# Designing a minibinder against an N-acetyltransferase domain-containing protein

The target was an N-acetyltransferase domain-containing protein, or possibly one domain of it.

Target sequence: MYPITAEAPGSAESRALIAALDAYQSTLYPAESNHLVDLADIPEDEMIFMVIRHQGEAVGCGAVMLNADGSGEIKRVYIDARHRGQRLGETLMAALEAAARSRGCHTLQLETGIHQHAAVKLYERCGYTHTAPFAPYQPDPLSVFMRKRVSDTAAVL

Starting minibinder: ELESAFEVFARYQSMDLSSLEREFEEELRRAEEAETEQEFLVHLEAARLFAGRGYKLSGGRDAEGWERRLERAFEVEERAERRAEEEERR

Every structure and binding outcome here was computed, and none was measured in the lab.

## Along the binder's helices

The first mutant combined L41V and E45M in the binder's helix 3, and the model predicted impaired binding to the target. A leucine became a shorter, branched valine, and a charged glutamate became a nonpolar methionine. Neither the starting design nor the mutant could be placed reliably on the target, so contacts could not explain the difference. The starting design remained the incumbent, the best design so far and the parent of the next mutant.

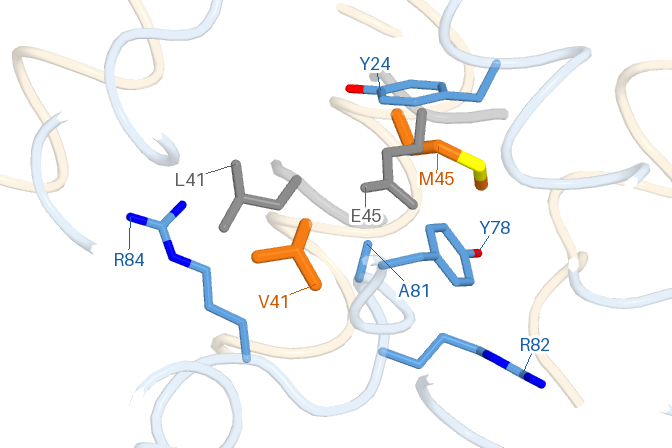
L41V and E45M with the target's Tyr24, Tyr78 and Arg84, showing old side chains in gray, new ones in orange and target residues in blue. These views use one predicted model apiece and draw its polar contacts as dashes; only those that persist from model to model count as bonds in the text.

A5E, in helix 1, seemed to diminish predicted affinity. It replaced alanine's methyl group with a longer, negatively charged side chain. Again there was no dependable bound structure before or after, which left the cause open. The substitution was dropped.

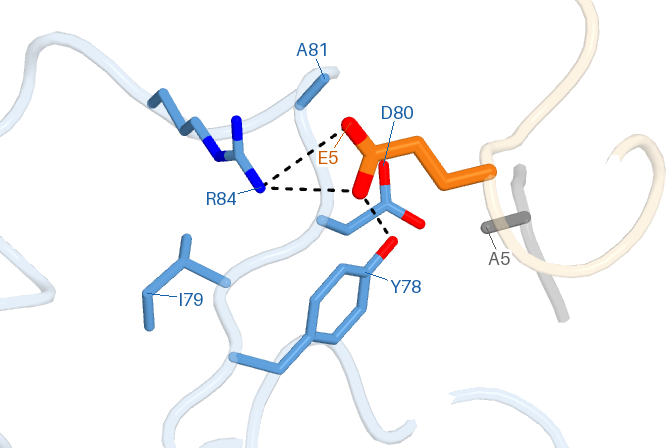
A5E with the target's Tyr78, Ile79, Asp80, Ala81 and Arg84.

The binder with E81Q, in helix 4, was predicted to be a far stronger hit than the incumbent. It settled into a well-defined position, with the new Gln81 resting against the target's His117. Glutamine has nearly the shape of glutamate, but it is neutral and can donate hydrogen bonds, so a negative charge may have been unwelcome here. That contact alone hardly explained so large a gain. This mutant became the incumbent.

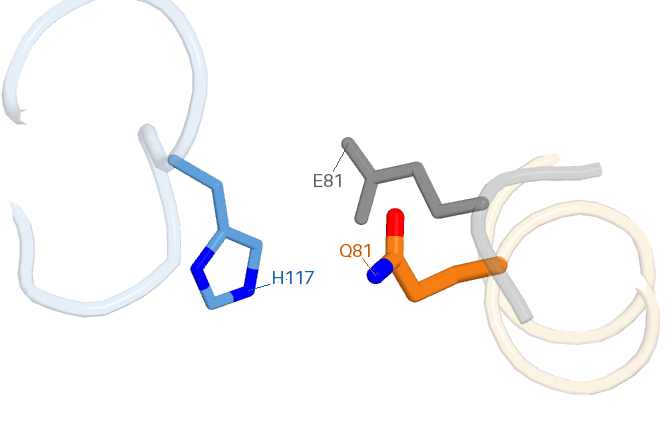
E81Q with the target's His117.

## Helix 3 at the target's Leu28 and Ala81

The next change to the binder was R48K, in helix 3, and the predicted outcome was a steep decline in binding. Arg48 had leaned against Leu28 on a target helix, whereas the lysine version had no reliable placement. Both side chains are positive, so charge alone was apparently not enough. Arginine's longer reach and flat guanidinium group may have covered this surface in a way lysine could not.

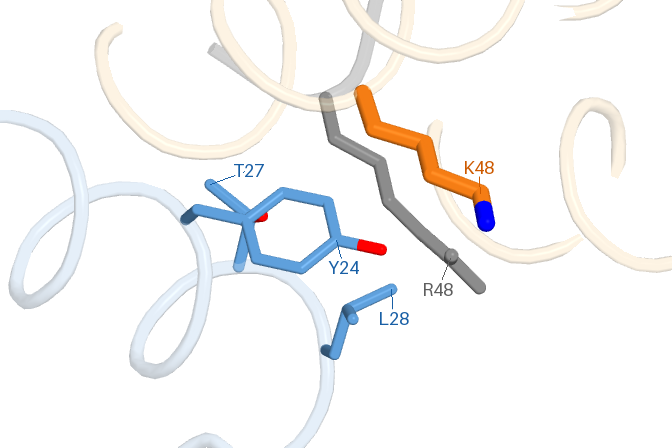
R48K with the target's Tyr24, Thr27 and Leu28.

For R48Y, the model returned severely impaired binding. Here too, the contact between the binder's Arg48 and the target's Leu28 gave way to an uncertain complex. Tyrosine offers a flat surface, but it is neutral and much less flexible. Together, the two mutants suggested that the site suited arginine's combination of reach, shape and charge, and Arg48 stayed.

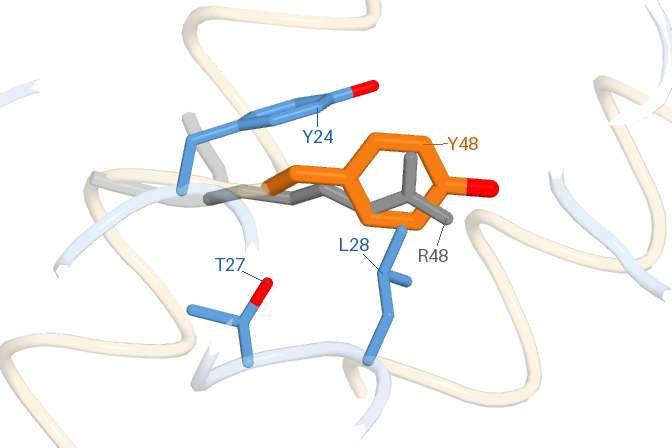
R48Y with the target's Tyr24, Thr27 and Leu28.

V42I, earlier in the same helix, seemed to cut predicted affinity sharply. Val42 had nestled against Ala81 in a target loop, and with isoleucine the model no longer found a convincing bound arrangement. Isoleucine is only one carbon larger, so the fit may have been too snug for any extra bulk. The incumbent kept its valine.

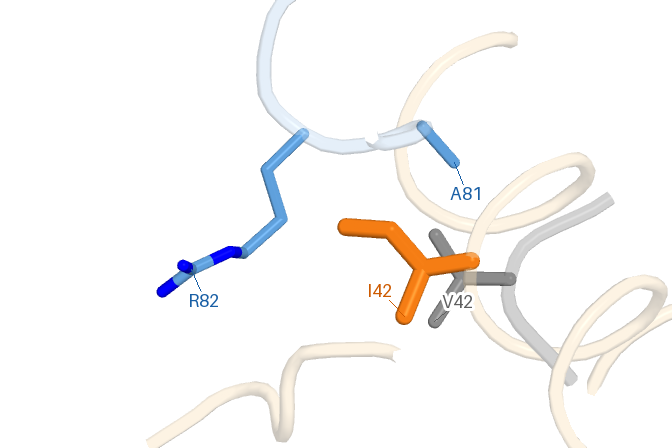
V42I with the target's Ala81 and Arg82.

## Around the target's loop, Tyr78 to Arg84

The binder with S4G, in the loop before helix 1, and G65E, in helix 4, came out as a stronger predicted hit than the incumbent. Gly4 only grazed the target's Asp80 and Arg82, as serine had, and position 65 made no lasting target contact in either form. The new contacts lay elsewhere: the binder's Phe6 reached the target's Cys61, and its Val42 met the target's Arg82.

Glycine may have let the start of the chain relax, or glutamate, a better helix former than glycine, may have steadied helix 4. Neither substitution was tested alone, so neither could take the credit. Both were carried forward alongside E81Q.

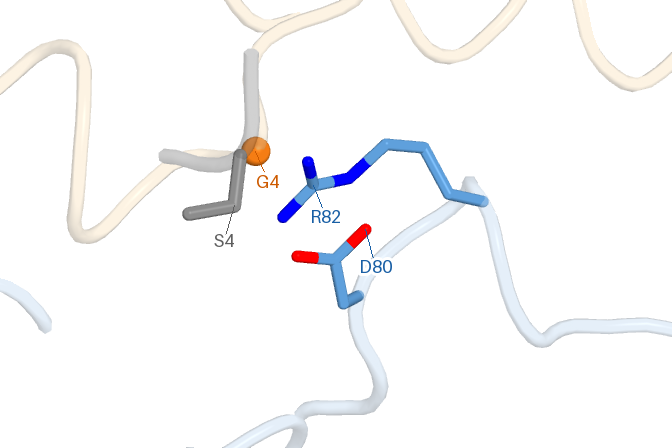
S4G with the target's Asp80 and Arg82.

Helix 3 then received E45W, and computed binding fell steeply. Glu45 had lain against the target's Tyr24, formed a hydrogen bond with its Tyr78 and made a salt bridge with its Arg84. The tryptophan mutant had no trustworthy bound structure. A large, neutral ring cannot supply that salt bridge and probably crowded a site suited to a carboxylate. Glu45 was retained.

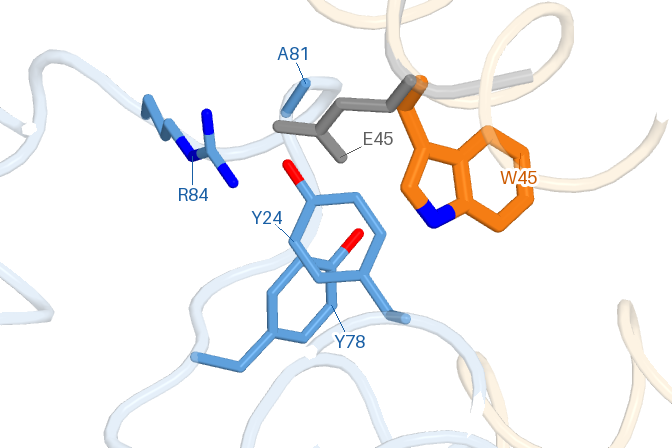
E45W laid onto the earlier design's pose, with the target's Tyr24, Tyr78, Ala81 and Arg84.

The model's verdict on G4S together with L41E, in helix 3, was greatly impaired binding. The restored Ser4 brushed the target's Glu57 as well as Asp80 and Arg82. Leu41 had only skimmed the target's Ala81 and Arg84, while Glu41 formed a salt bridge with that arginine.

Meanwhile, the binder's Leu2 and Ala5 lost their backbone hydrogen bonds to the target's Arg82 and Tyr78, respectively, and its Phe6 parted from the target's Cys61. The new salt bridge apparently could not make up for a looser fit near the start of the chain, though the blame could not be assigned to either substitution. Both were discarded.

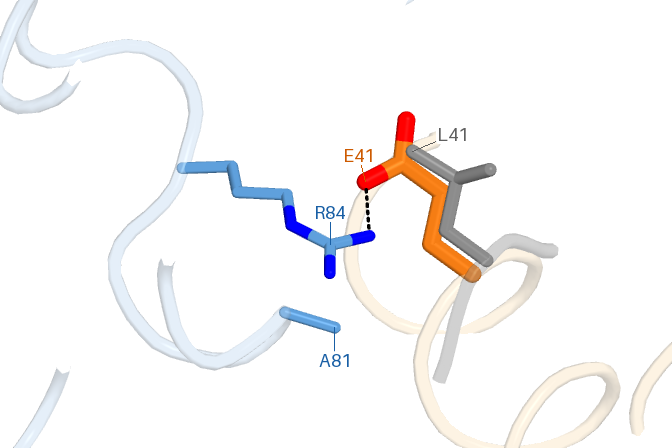
L41E with the target's Ala81 and Arg84.

## The target's helical face around Ala20 and Tyr24

F6S in helix 1, paired with Q81H in helix 4, appeared to reduce modelled affinity drastically. Phe6 had sat in a largely hydrophobic patch formed by the target's Leu17, Ala20 and Leu21 on a helix, Ala58, Val59 and Cys61 on a strand, and Tyr78. The binder's Gln81 had rested on the target's His117. With both replaced, the complex became ill-defined. A small, polar serine would be a poor filler for that patch, but the histidine could also have contributed. The incumbent stood.

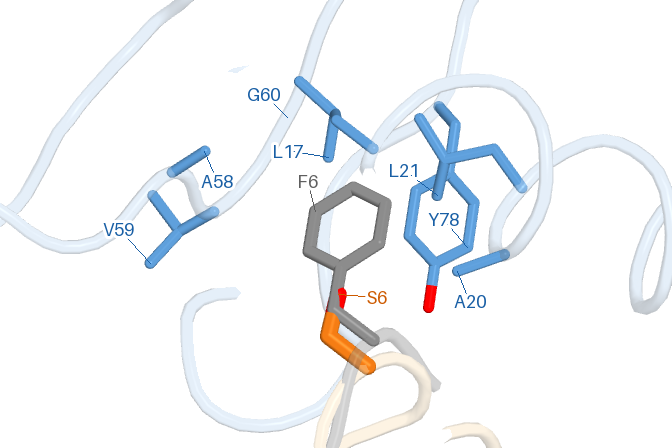
F6S with the target's Leu17, Ala20, Leu21, Ala58, Val59 and Tyr78.

The binder with F9M, a turn further along helix 1, was a far weaker predicted hit than the incumbent. Phe9 had lain across the target's Ala19, Ala20 and Ala23, and with methionine the binder found no clear position. Alanines leave a shallow, nonpolar surface on a helix, which a broad, rigid ring probably covered better than a slim, flexible chain. Phe9 was kept.

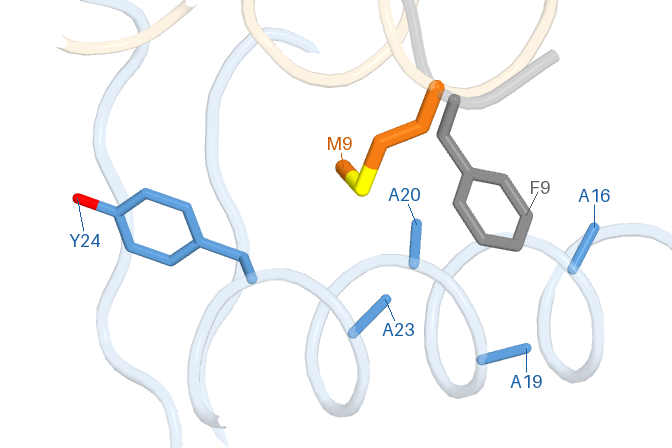
F9M with the target's Ala16, Ala19, Ala20, Ala23 and Tyr24.

Another mutant put L49Y into helix 3, and the result was a large drop in predicted binding. Leu49 had pressed against the target's Tyr24, but the mutant could not be placed with any certainty. Although aromatic rings can pair well, tyrosine may have been too long for this space, or its hydroxyl may have been buried without a partner. The leucine stayed.

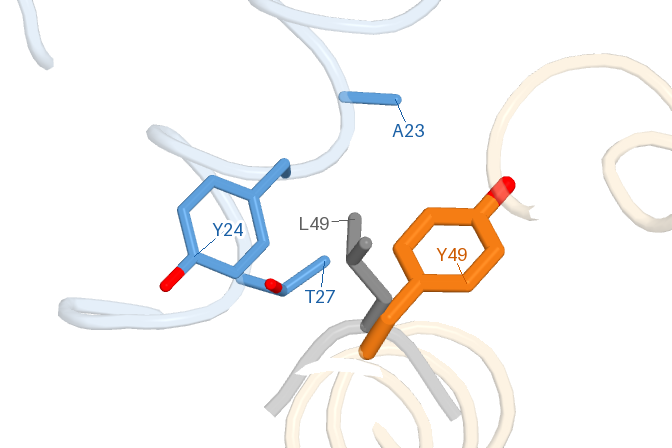
L49Y with the target's Ala23, Tyr24 and Thr27.

For F6A alone, the model reported much poorer binding. Trimming the side chain to a methyl group removed the ring that had spanned the target's helix and strand, and no well-defined complex remained. Alanine is nonpolar and favors helices, so lost packing was the likely cause. This also fit the earlier serine mutant, without revealing what Q81H had done there. Phe6 remained in place.

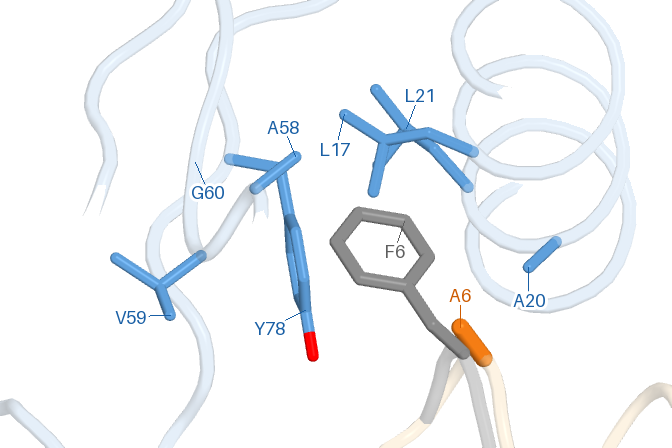
F6A with the target's Leu17, Ala20, Leu21, Ala58, Val59 and Tyr78.

A5V, next door in helix 1, seemed to enhance predicted affinity. Ala5 had touched the target's Tyr78 and made a backbone hydrogen bond to it. Val5 no longer showed that bond, but it kept the packing and extended it to the target's Ala20 and Tyr24. A slightly larger nonpolar group plausibly filled spare room there. Such surroundings might also have disfavored glutamate in A5E, although that mutant came from the starting design.

Other contacts shifted too. The binder's Arg48 gained the target's Tyr24, while its Phe6 and Val42 let go of the target's Cys61 and Arg82, respectively. The binder's Glu7 traded one like-charged target neighbor, Glu57, for another, Asp80. The A5V mutant became the incumbent.

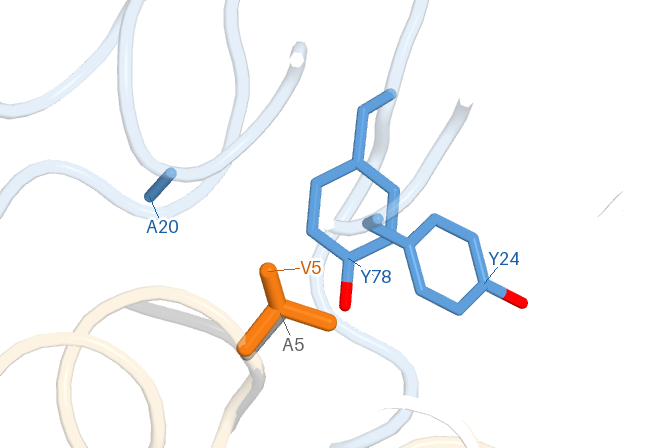
A5V with the target's Ala20, Tyr24 and Tyr78.

F9R was then introduced into helix 1, and expected binding declined sharply. Phe9 had covered the target's Ala19, Ala20 and Ala23, whereas the arginine mutant lacked a credible bound position. Those methyl side chains offer nothing to balance a charge. Since nonpolar methionine had also fared badly, the simplest inference was that the flat aromatic ring mattered. F9R was not kept.

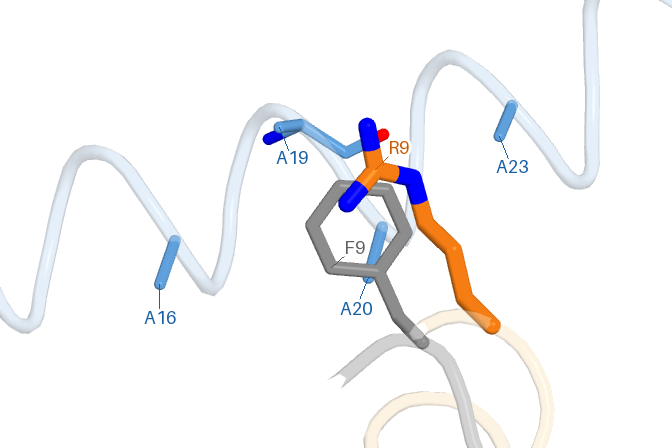
F9R with the target's Ala16, Ala19, Ala20 and Ala23.

## The whole interface

The best design carried S4G, A5V, G65E and E81Q. It had a confidently modelled interface and was predicted to bind far better than the starting design.

Final sequence: ELEGVFEVFARYQSMDLSSLEREFEEELRRAEEAETEQEFLVHLEAARLFAGRGYKLSGGRDAEEWERRLERAFEVEERAQRRAEEEERR

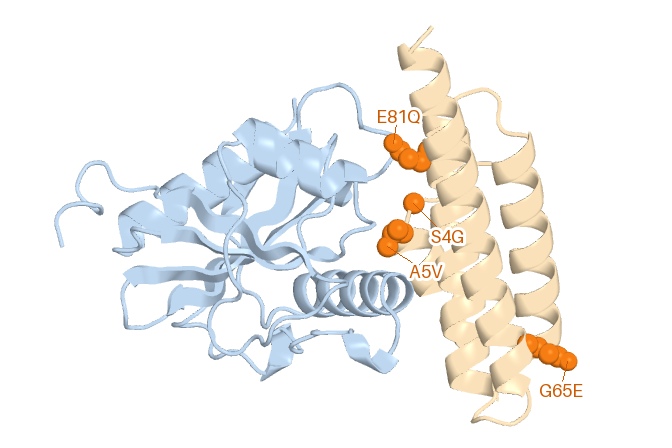
The final complex, with the target in pale blue, the binder in pale orange and the side chains that differ from the start as orange spheres.

The predictions favored a nonpolar face on the binder's helix 1. Val5 fitted against the target's Ala20, Tyr24 and Tyr78, Phe6 filled the patch around the target's Leu17, Leu21 and Ala58, and Phe9 covered the target's alanine-rich helical surface.

On helix 3, they favored a compact Val42 at the target's Ala81, an acidic Glu45 at the target's Tyr78 and Arg84, a long Arg48 across the target's Tyr24, Thr27 and Leu28, and an aliphatic Leu49 at the target's Ala23 and Tyr24. On helix 4, neutral Gln81 was preferred to glutamate beside the target's His117. The binder's Leu2, Glu7 and Gln38 also engaged the target's Arg82, and its Leu70 and Phe74 met the target's Thr27 and His115, respectively, but these positions were never varied.

The predictions argued against giving up the rings at binder positions 6 and 9, adding bulk at 42, 45 or 49, and treating lysine as a stand-in for Arg48. They did not reward a new salt bridge that came with lost backbone hydrogen bonds and packing. Where they favored a larger side chain, at position 5, the addition was small and nonpolar.